The binder covers a patch of the target built mostly from loops: Gly111 and Asn112, the run from Trp165 to Gly169, and Thr173 with Ala174. The short helix of Pro113, Ala114 and Ser115 and the strand residues Thr49 and Ser50 complete it. The patch offers an exposed aromatic ring in Trp165, a negative charge in Asp168, and plenty of backbone able to hydrogen bond. The target is a peptidase M23-like protein from Archangiaceae, and the binder is a nanobody. Every structure and every change in binding described here is computed; none is measured.

Residues are numbered sequentially along each chain, not by an antibody scheme.

Target sequence: MKTAWRFNAALLVSVTTLLGGSGARADGTNPYHLEANVVSPFDYTGVVTSPAPYHHVVFGGDTSFDVAIQGMSTGGQKVWFDVRPISPATDIRGVILSGGANARVPACANGNPASGGYVVQVEVQAYHLGTWTPIGWVKYAHVDNINVNNGAVIPKAFSFATASWNYDGSCSTAPHVHMEPYNYRHYACYTNRSPFAYYDTLARVGGGRLGLQQCP

Starting nanobody: QVQLVESGGGSVQPGESLRLSCQASGRLSDLNSVAWYRQAPGKQRELVARIPDDGRTHYGDSAWGRFTISRDNTRNTVYLQMTSLNVEDTAVYYCNGIKFDGVVPSGGEAYWGRGTQVTVSS

Predicted complex (target, then binder):
């Protein structure tokens, strides 16, 4: 549980107490430094329309980037939780932490899903030696038709939503998916690969990276 | 720069039909998306219908099965044909246009009309 214990944040002020968040990130134990590739959310060739690390981080992740399907409208197309294990992990699953169909979360700050659809937070859990370890999460914003409830467990390649048709220019100007990865212990990395095939890595979560950086 | 002007609103009784028009001052074909939104008093604005430049239309839940969006590039106009109207359709209807910054949208310009009132009363 990420408790905002900010004792004397004033002193630290900004940083130390940071210990809820300063040197170590909350709620993660990942002793084997398990990690996973966050792969394209699309069935088709995609492009990065707004690259990390300078794209706007709005949902509490490490970084963010926007992606769209090349050569056709992204609106109405399947959005996949597609996250693949990296050895020594042998499997991945997702857990819907927030934004499931039973408690949808508008993606835009104005709170109106007609402006930019919804956002879903999917925890990434890696399997190793009989244990599922939470290693981070990905938020997928500007989605509709969410077919999973909070608390649902989904396999490593599962279509949980479609890209939204809701964009009015206020927070979303075109059909796309905003992706925002977060690593519990250390920082997620990003690739900015563009164009990308359906199997290409866009980010990694888990592992031991101490700072936000491009994936090796 | 594009200006959008809605027309065709008015007062009707339940079960009747209306056709709204959204006329563009520039070339309609320069817009990557045209949509109708509506806002009833005290409610959030909601998507009614969208017609992107590829012609693949989409309807919001409130419009499904009753409304039809269409585009006429020669008249520079997008229409919303509304049928089987009921009191819950009473709202200001707005035309929204979006022009993408490039071939693959990463940003763009949004244009809004001033709206046209539709009132359905028994």
């Amino acid at each position: 549980m990420k408790t905002a214990w900010r004792f004397n944040a004033a002193l630290l002020v900004s940083v130390t107490t940071l210990l809820g968040g300063s040197g170590a990130r909350a709620d993660g134990t990942n002793p084997y430094h398990l990690e996973a590739n966050v792969v394209s959310p699309f069935d088709y060739t995609g492009v990065v329309t707004s690259p990390a690390p300078y794209h706007h981080v709005v949902f509490g992740g490490d970084t963010s980037f926007d992606v769209a399907i090349q050569g056709m409208s992204t609106g109405g197309q399947k959005v996949w939780f597609d996250v693949r294990p990296i050895s020594p992990a042998t499997d991945i699953r997702g857990v819907i932490l927030s934004g499931g169909a039973n408690a949808r979360v508008p993606a835009c700050a104005n709170g109106n899903p007609a402006s930019g659809g919804y956002v879903v937070q999917v925890e990434v859990q890696a399997y190793h030696l009989g244990t599922w370890t939470p290693i981070g999460w990905v938020k997928y914003a500007h989605v509709d038709n969410i077919n999973v409830n909070n608390g649902a467990v989904i396999p490593k390649a599962f279509s949980f939503a479609t890209a939204s048709w809701n964009y009015d220019g206020s927070c979303s100007t075109a059909p796309h998916v905003h992706m925002e990865p977060y690593n519990y212990r250390h920082y997620a990395c990003y690739t900015n690969r563009s164009p990308f095939a359906y199997y290409d890595t866009l980010a990694r979560v888990g592992g031991g990276r101490l700072g936000l950086q491009q994936c090796p | 720069q594009v200006q959008l002007v809605e027309s065709g609103g008015g007062s009707v009784q339940p079960g009747e039909s209306l056709r709204l028009s959204c006329q563009a001052s520039g070339r309609l074909s320069d817009l990557n998306s045209v949509a109708w939104y509506r806002q009833a008093p005290g409610k959030q604005r909601e998507l009614v219908a969208r017609i992107p430049d590829d012609g693949r239309t989409h309807y919001g839940d409130s419009a499904w099965g009753r409304f039809t969006i269409s585009r006429d590039n020669t008249r520079n106009t997008v229409y919303l044909q509304m049928t089987s109207l009921n009191v819950e359709d009473t709202a200001v209807y707005y035309c929204n246009g979006i022009k993408f910054d490039g071939v693959v949208p990463s940003g763009g310009e949004a244009y809004w009309g001033r709206g046209t009132q539709v009132t359905v009363s028994s």

In the starting model, three parts of the nanobody share the work. From the framework, Tyr37 and Gln44 hydrogen bond to target backbone, and Arg45 forms a salt bridge with target Asp168. From CDR2, Arg50 hydrogen bonds to the backbone of Trp165 and Tyr167, while His58 rests on Trp165. From CDR3, Asn96 hydrogen bonds to the backbone of Asp168, Ile98 sits among Tyr167, Asp168 and Thr173, and Phe100 and Ser106 reach Ala174 and Thr49. This design is the first current lead.

Round 1 combines p.Ser33Val in CDR1 with p.Ile98Thr and p.Ser106Tyr in CDR3. Together they are predicted to be strongly damaging, and the lead stays. Ser33 only grazes target Tyr167, whereas Ile98 and Ser106 make fuller contacts. The model finds no reliable placement for the new trio. Threonine is smaller and more polar than isoleucine, which may cost nonpolar contact, but the round cannot say which swap matters.

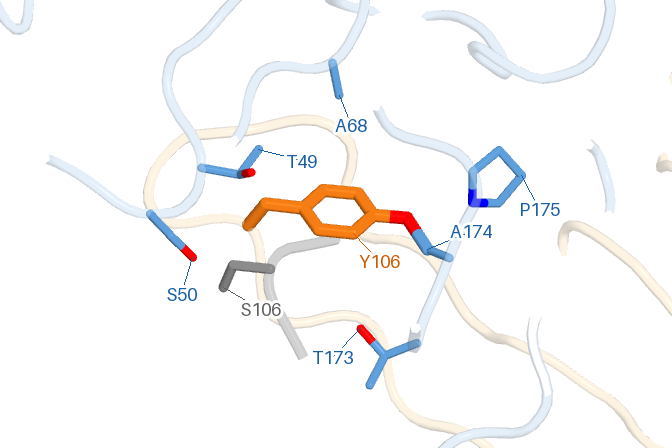
Binder p.Ser106Tyr near target Thr49, Thr173 and Ala174, with the old side chain gray, the new one orange and the target's residues blue. Each close-up shows one of several predicted models, with close polar atoms joined by dashes; only those that persist from model to model count as bonds in the text.

Round 2 makes four swaps: p.His58Tyr in CDR2, and p.Phe100Leu, p.Val103Glu and p.Ser106Thr in CDR3. The set is predicted to improve binding and becomes the current lead. Tyr58 keeps the contact with target Trp165, Leu100 touches Thr173 as well as Ala174, and Thr106 stays on Thr49. Residue 103 has no lasting contact before or after. A larger aromatic ring against Trp165 may help, though the gain belongs to the set.

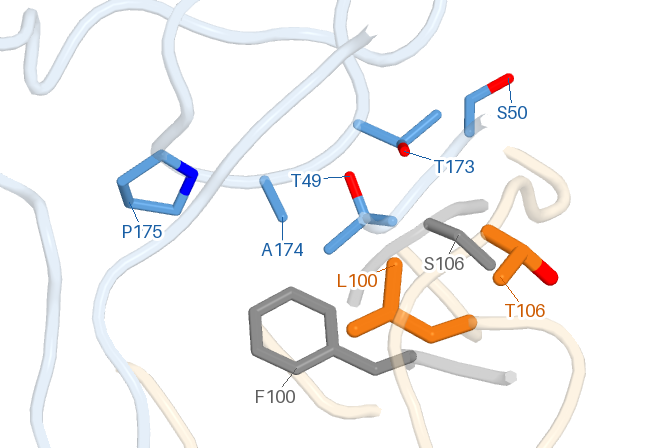
Binder p.Phe100Leu and p.Ser106Thr beside target Thr49, Thr173 and Ala174.

Round 3 tries p.Arg50Gln and p.Tyr58Glu in CDR2 with p.Leu100Gly and p.Gly107Ser in CDR3. This combination is far less likely to bind, by the model, so the lead is unchanged. In the lead, Arg50 hydrogen bonds to the backbone of Trp165 and Tyr167, Tyr58 covers Trp165, and Leu100 lies against Thr173 and Ala174; Gly107 has only a marginal contact with Thr173. None of these can be traced dependably in the variant. Losing two sizeable nonpolar surfaces, at 58 and 100, is a plausible cause.

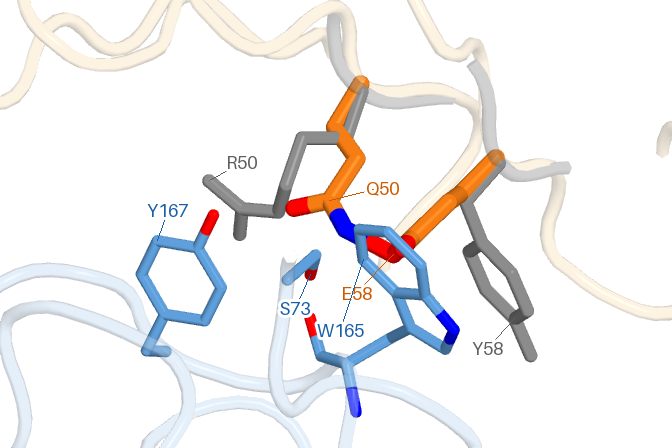
Binder p.Arg50Gln and p.Tyr58Glu, laid onto the earlier design's pose, near target Trp165 and Tyr167.

Round 4 is a single CDR2 swap, p.Pro52Ser. It is predicted to be tolerated, with binding about level, and the lead is kept. Pro52 only skims target Trp165 and Tyr167, and Ser52 has no lasting contact. Arg56 also lets go of Trp165. The small effect suggests that the lead draws little from proline here.

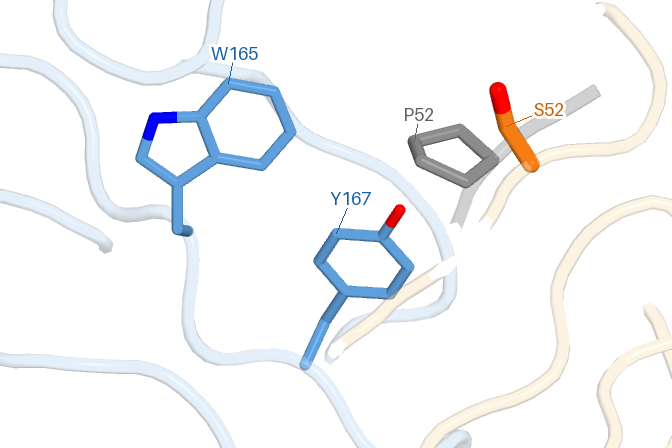
Binder p.Pro52Ser near target Trp165 and Tyr167.

Round 5 changes the middle of the CDR3 contact with p.Ile98Trp. The swap is predicted to impair binding severely, and the lead stands. Ile98 lies against target Tyr167, Asp168 and Thr173; with tryptophan, the model no longer settles on a pose. Tryptophan is much bulkier, so it may simply not fit.

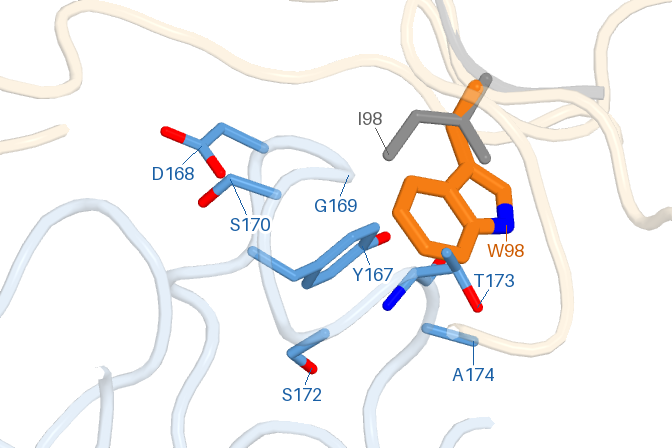
Binder p.Ile98Trp, laid onto the earlier design's pose, among target Tyr167, Asp168 and Thr173.

Round 6 turns to CDR2 with p.Arg50Phe. It is predicted to be highly damaging, and the lead does not change. Arg50 hydrogen bonds to the backbone of target Trp165 and Tyr167 and also rests on Tyr167. Phenylalanine brings an aromatic ring but no side-chain hydrogen bond, which probably explains the loss. The variant's own contacts are too uncertain to read.

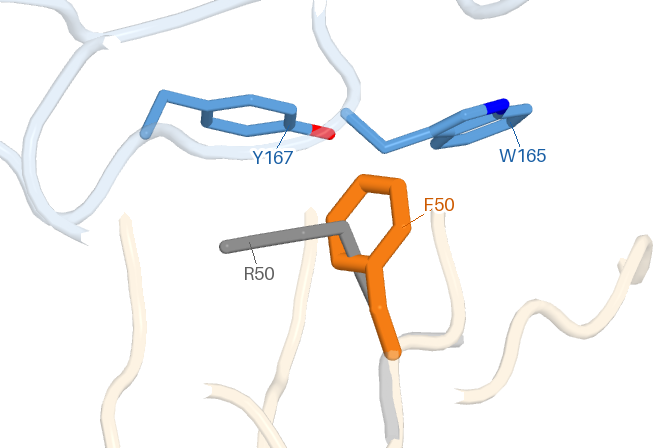
Binder p.Arg50Phe, laid onto the earlier design's pose, near target Trp165 and Tyr167.

Round 7 joins p.Tyr58Phe in CDR2 to p.Ile98Val and p.Leu100Phe in CDR3. By the model, this trio is much less likely to bind, and the lead holds. The lead has Tyr58 on target Trp165, Ile98 against Tyr167, Asp168 and Thr173, and Leu100 on Thr173 and Ala174. All three replacements remain nonpolar or aromatic, yet no trustworthy interface emerges. Shape may matter as much as greasiness, but the three effects cannot be separated.

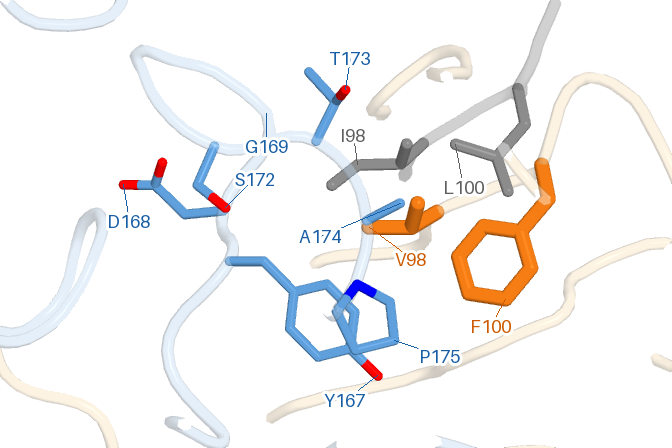
Binder p.Ile98Val and p.Leu100Phe near target Tyr167, Asp168, Thr173 and Ala174.

Round 8 tests p.Asn96Asp alone, at the start of the CDR3 contact. It is predicted to impair binding greatly, leaving the lead in place. Asn96 hydrogen bonds to the backbone of target Asp168 and lies against that residue. Aspartate is close in size but negatively charged, so repulsion from Asp168 is a likely reason. The model offers no dependable new contacts.

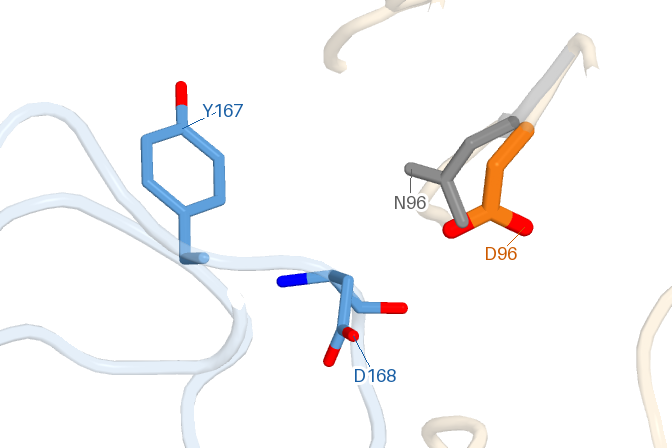
Binder p.Asn96Asp, laid onto the earlier design's pose, beside target Tyr167 and Asp168.

Round 9 makes one CDR3 swap, p.Gly107Thr. Predicted binding is essentially unchanged, so the lead remains. Both Gly107 and Thr107 have just a fleeting contact with target Thr173. Pro52, in CDR2, now rests on Trp165, without a clear benefit.

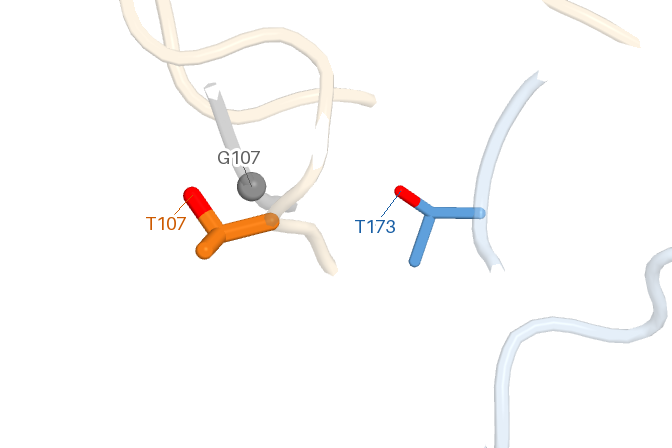
Binder p.Gly107Thr near target Thr173.

Round 10 groups p.Asp54Asn and p.Tyr58Ile in CDR2 with p.Asn96Tyr and p.Gly107Tyr in CDR3. The group is predicted to be severely damaging, and the lead is retained. It disturbs Tyr58 on target Trp165 and the hydrogen bond from Asn96 to the backbone of Asp168, as well as slight contacts from Asp54 to Ser73 and from Gly107 to Thr173. The modelled pose is unreliable. Losing the aromatic ring at 58 may contribute, but so may any of the others.

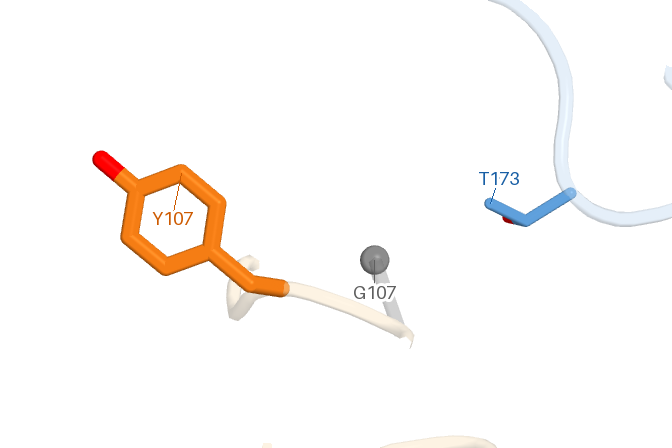
Binder p.Gly107Tyr, laid onto the earlier design's pose, near target Thr173.

Round 11 pairs p.Arg50Asp in CDR2 with p.Asn96Arg, p.Ile98Val and p.Pro105Leu in CDR3. The result is far less likely to bind, by the model, and the lead stays put. Arg50, Asn96 and Ile98 all serve the stretch from Trp165 to Asp168, with Ile98 also reaching Thr173; Pro105 merely brushes Thr49 and Ala174. Once they are swapped, no contact can be assigned with confidence. Charge changes at both 50 and 96, a possible cause that this round cannot isolate.

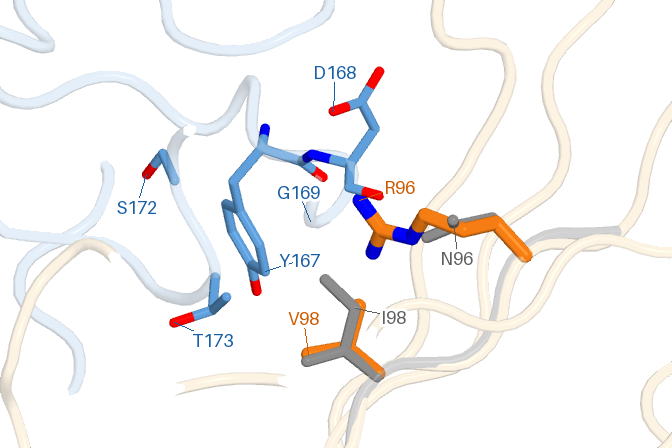
Binder p.Asn96Arg and p.Ile98Val, laid onto the earlier design's pose, near target Tyr167, Asp168 and Thr173.

Round 12 returns to a single position with p.Gly107Gln. It is predicted to be advantageous and becomes the current lead. The contacts do not explain why: residue 107 still only grazes target Thr173, and Asn96 loses its packing against Asp168 while keeping its hydrogen bond.

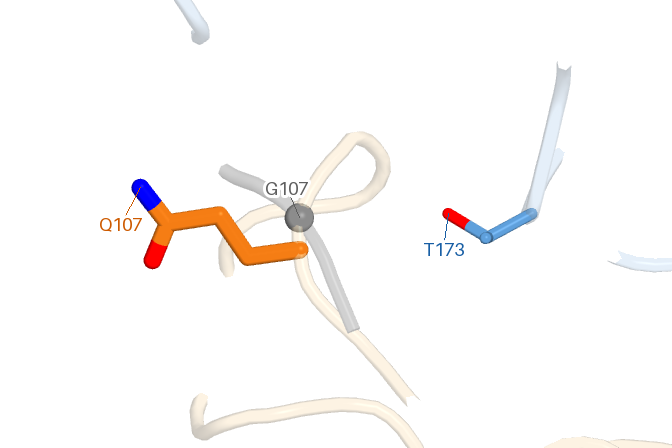
Binder p.Gly107Gln near target Thr173.

Round 13 makes the CDR2 swap p.Pro52Ile. The variant is more likely to bind, by the model, and takes over as the current lead. Proline and isoleucine both rest on target Trp165, so the list of partners is the same. Isoleucine's larger nonpolar side chain may suit the tryptophan's ring better.

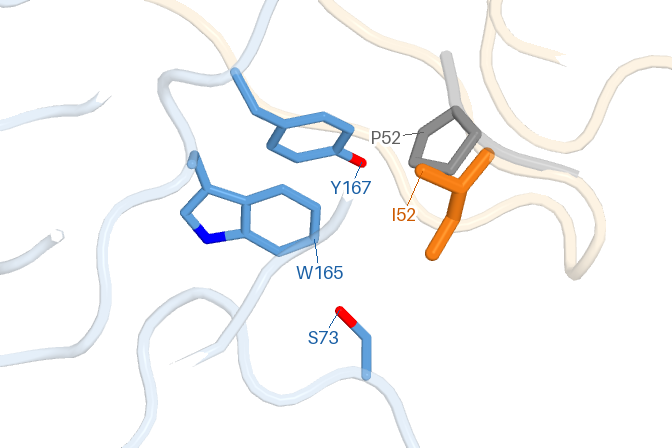
Binder p.Pro52Ile near target Trp165 and Tyr167.

Round 14 brings together p.Ile98Leu, p.Leu100Tyr and p.Gly108Ser, all in CDR3. The trio is predicted to impair binding badly, and the lead is unchanged. Leu98 keeps target Tyr167 and Asp168 but loses Thr173. Tyr100 gains a hydrogen bond to the backbone of Thr173 and still touches Ala174, while Ser108 adds only a faint contact with Gly169. Elsewhere, Arg56 moves from Trp165 to Ser73, and Pro105 settles on Ala174. The added polar contact evidently does not make up for the rest.

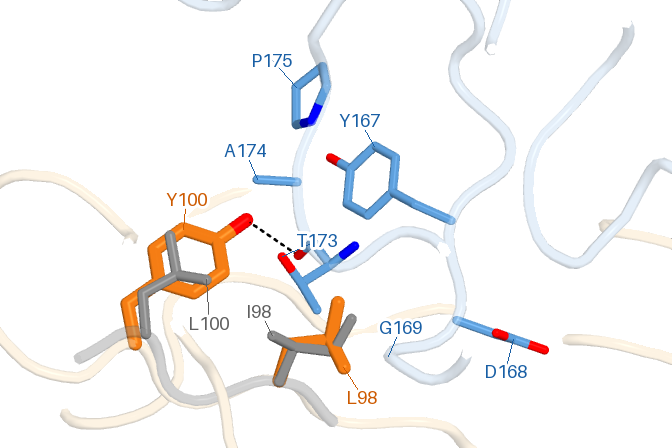
Binder p.Ile98Leu and p.Leu100Tyr near target Tyr167, Asp168, Thr173 and Ala174.

Round 15 combines p.Arg56Phe in CDR2 with p.Gly102Pro and p.Glu109Ser in CDR3. The combination is predicted to improve binding and is the new current lead. Phe56 holds the same partner as Arg56, target Trp165, and an aromatic pairing there may be favorable. Residues 102 and 109 have no steady contact before or after, while Thr106 gains a hydrogen bond to the backbone of Thr49. The credit remains shared.

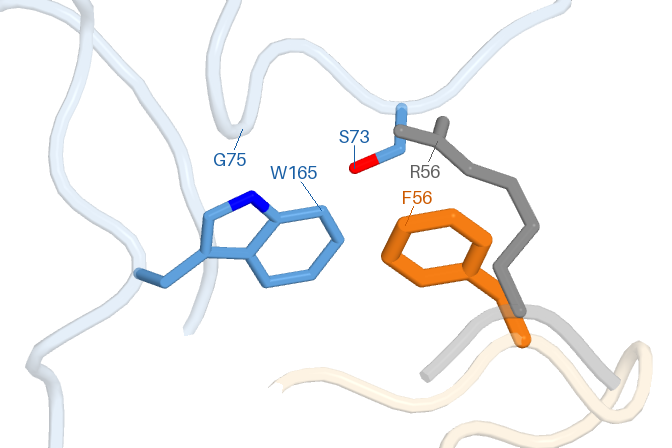
Binder p.Arg56Phe near target Ser73 and Trp165.

Round 16 isolates p.Ile98Leu. It is predicted to be damaging, though less drastically than the tryptophan at this position, and the lead is kept. Ile98 touches target Tyr167, Asp168, Gly169 and Thr173; Leu98 gives up Gly169. The two side chains are equal in size and greasiness, so the difference in branching is the likely reason.

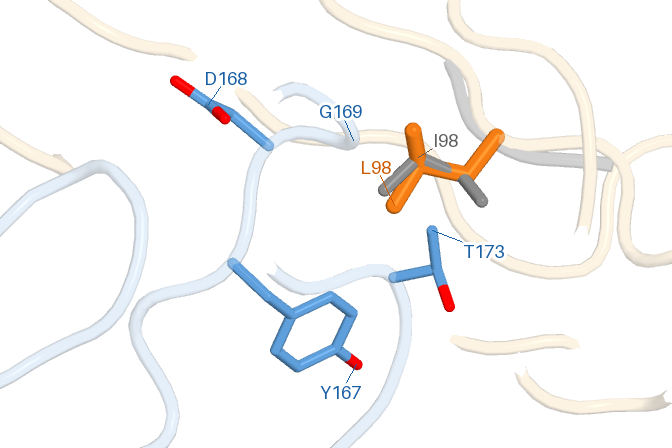
Binder p.Ile98Leu near target Tyr167, Asp168, Gly169 and Thr173.

Round 17 places a positive charge in CDR2 with p.Tyr58Lys. It is predicted to be strongly damaging, and the lead stands. Lys58 still lies on target Trp165, and Leu100 even picks up Ala174, though Leu47 loses Asn166. Keeping the contact is evidently not enough; the missing aromatic ring is a reasonable suspect.

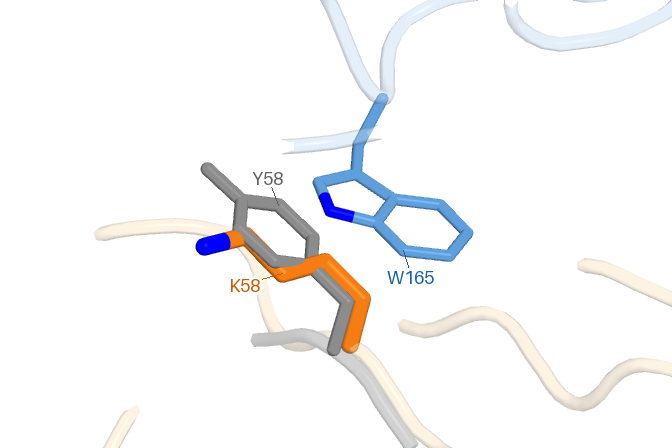
Binder p.Tyr58Lys against target Trp165.

The best design overall is therefore the lead from round 15, predicted to bind far better than the starting nanobody.

Final nanobody: QVQLVESGGGSVQPGESLRLSCQASGRLSDLNSVAWYRQAPGKQRELVARIIDDGFTYYGDSAWGRFTISRDNTRNTVYLQMTSLNVEDTAVYYCNGIKLDPEVPTQGSAYWGRGTQVTVSS

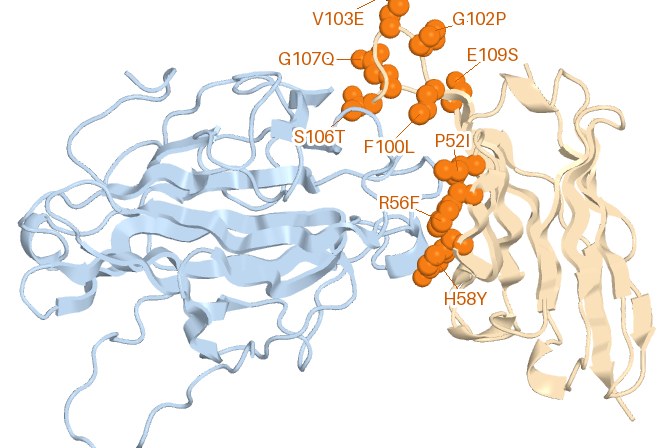
The whole final complex, with the target pale blue, the binder pale orange and the side chains that differ from the start shown as orange spheres.

The predictions favor a binder that lays nonpolar and aromatic side chains on target Trp165 while hydrogen bonding to the backbone nearby. Isoleucine at 52 is supported on its own. Tyrosine at 58 and phenylalanine at 56 arrived in groups, but replacing Tyr58 with lysine alone is costly. Arg50 and Asn96 look hard to replace: phenylalanine at 50 and aspartate at 96 each fail alone in the model, and the other choices tried there fail in groups. Extra negative charge beside Asp168 is best avoided.

Position 98 favors isoleucine: leucine and tryptophan are each worse alone, and threonine and valine appear only in failing groups. Leucine at 100 and threonine at 106 belong to the best design, though neither is tested by itself. Glutamine at 107 helps for reasons the contacts do not show. Tyr37, Gln44, Arg45 and Trp112 carry framework contacts throughout, including Arg45's salt bridge with Asp168; they are never varied, so keeping them is a cautious choice, not a tested rule.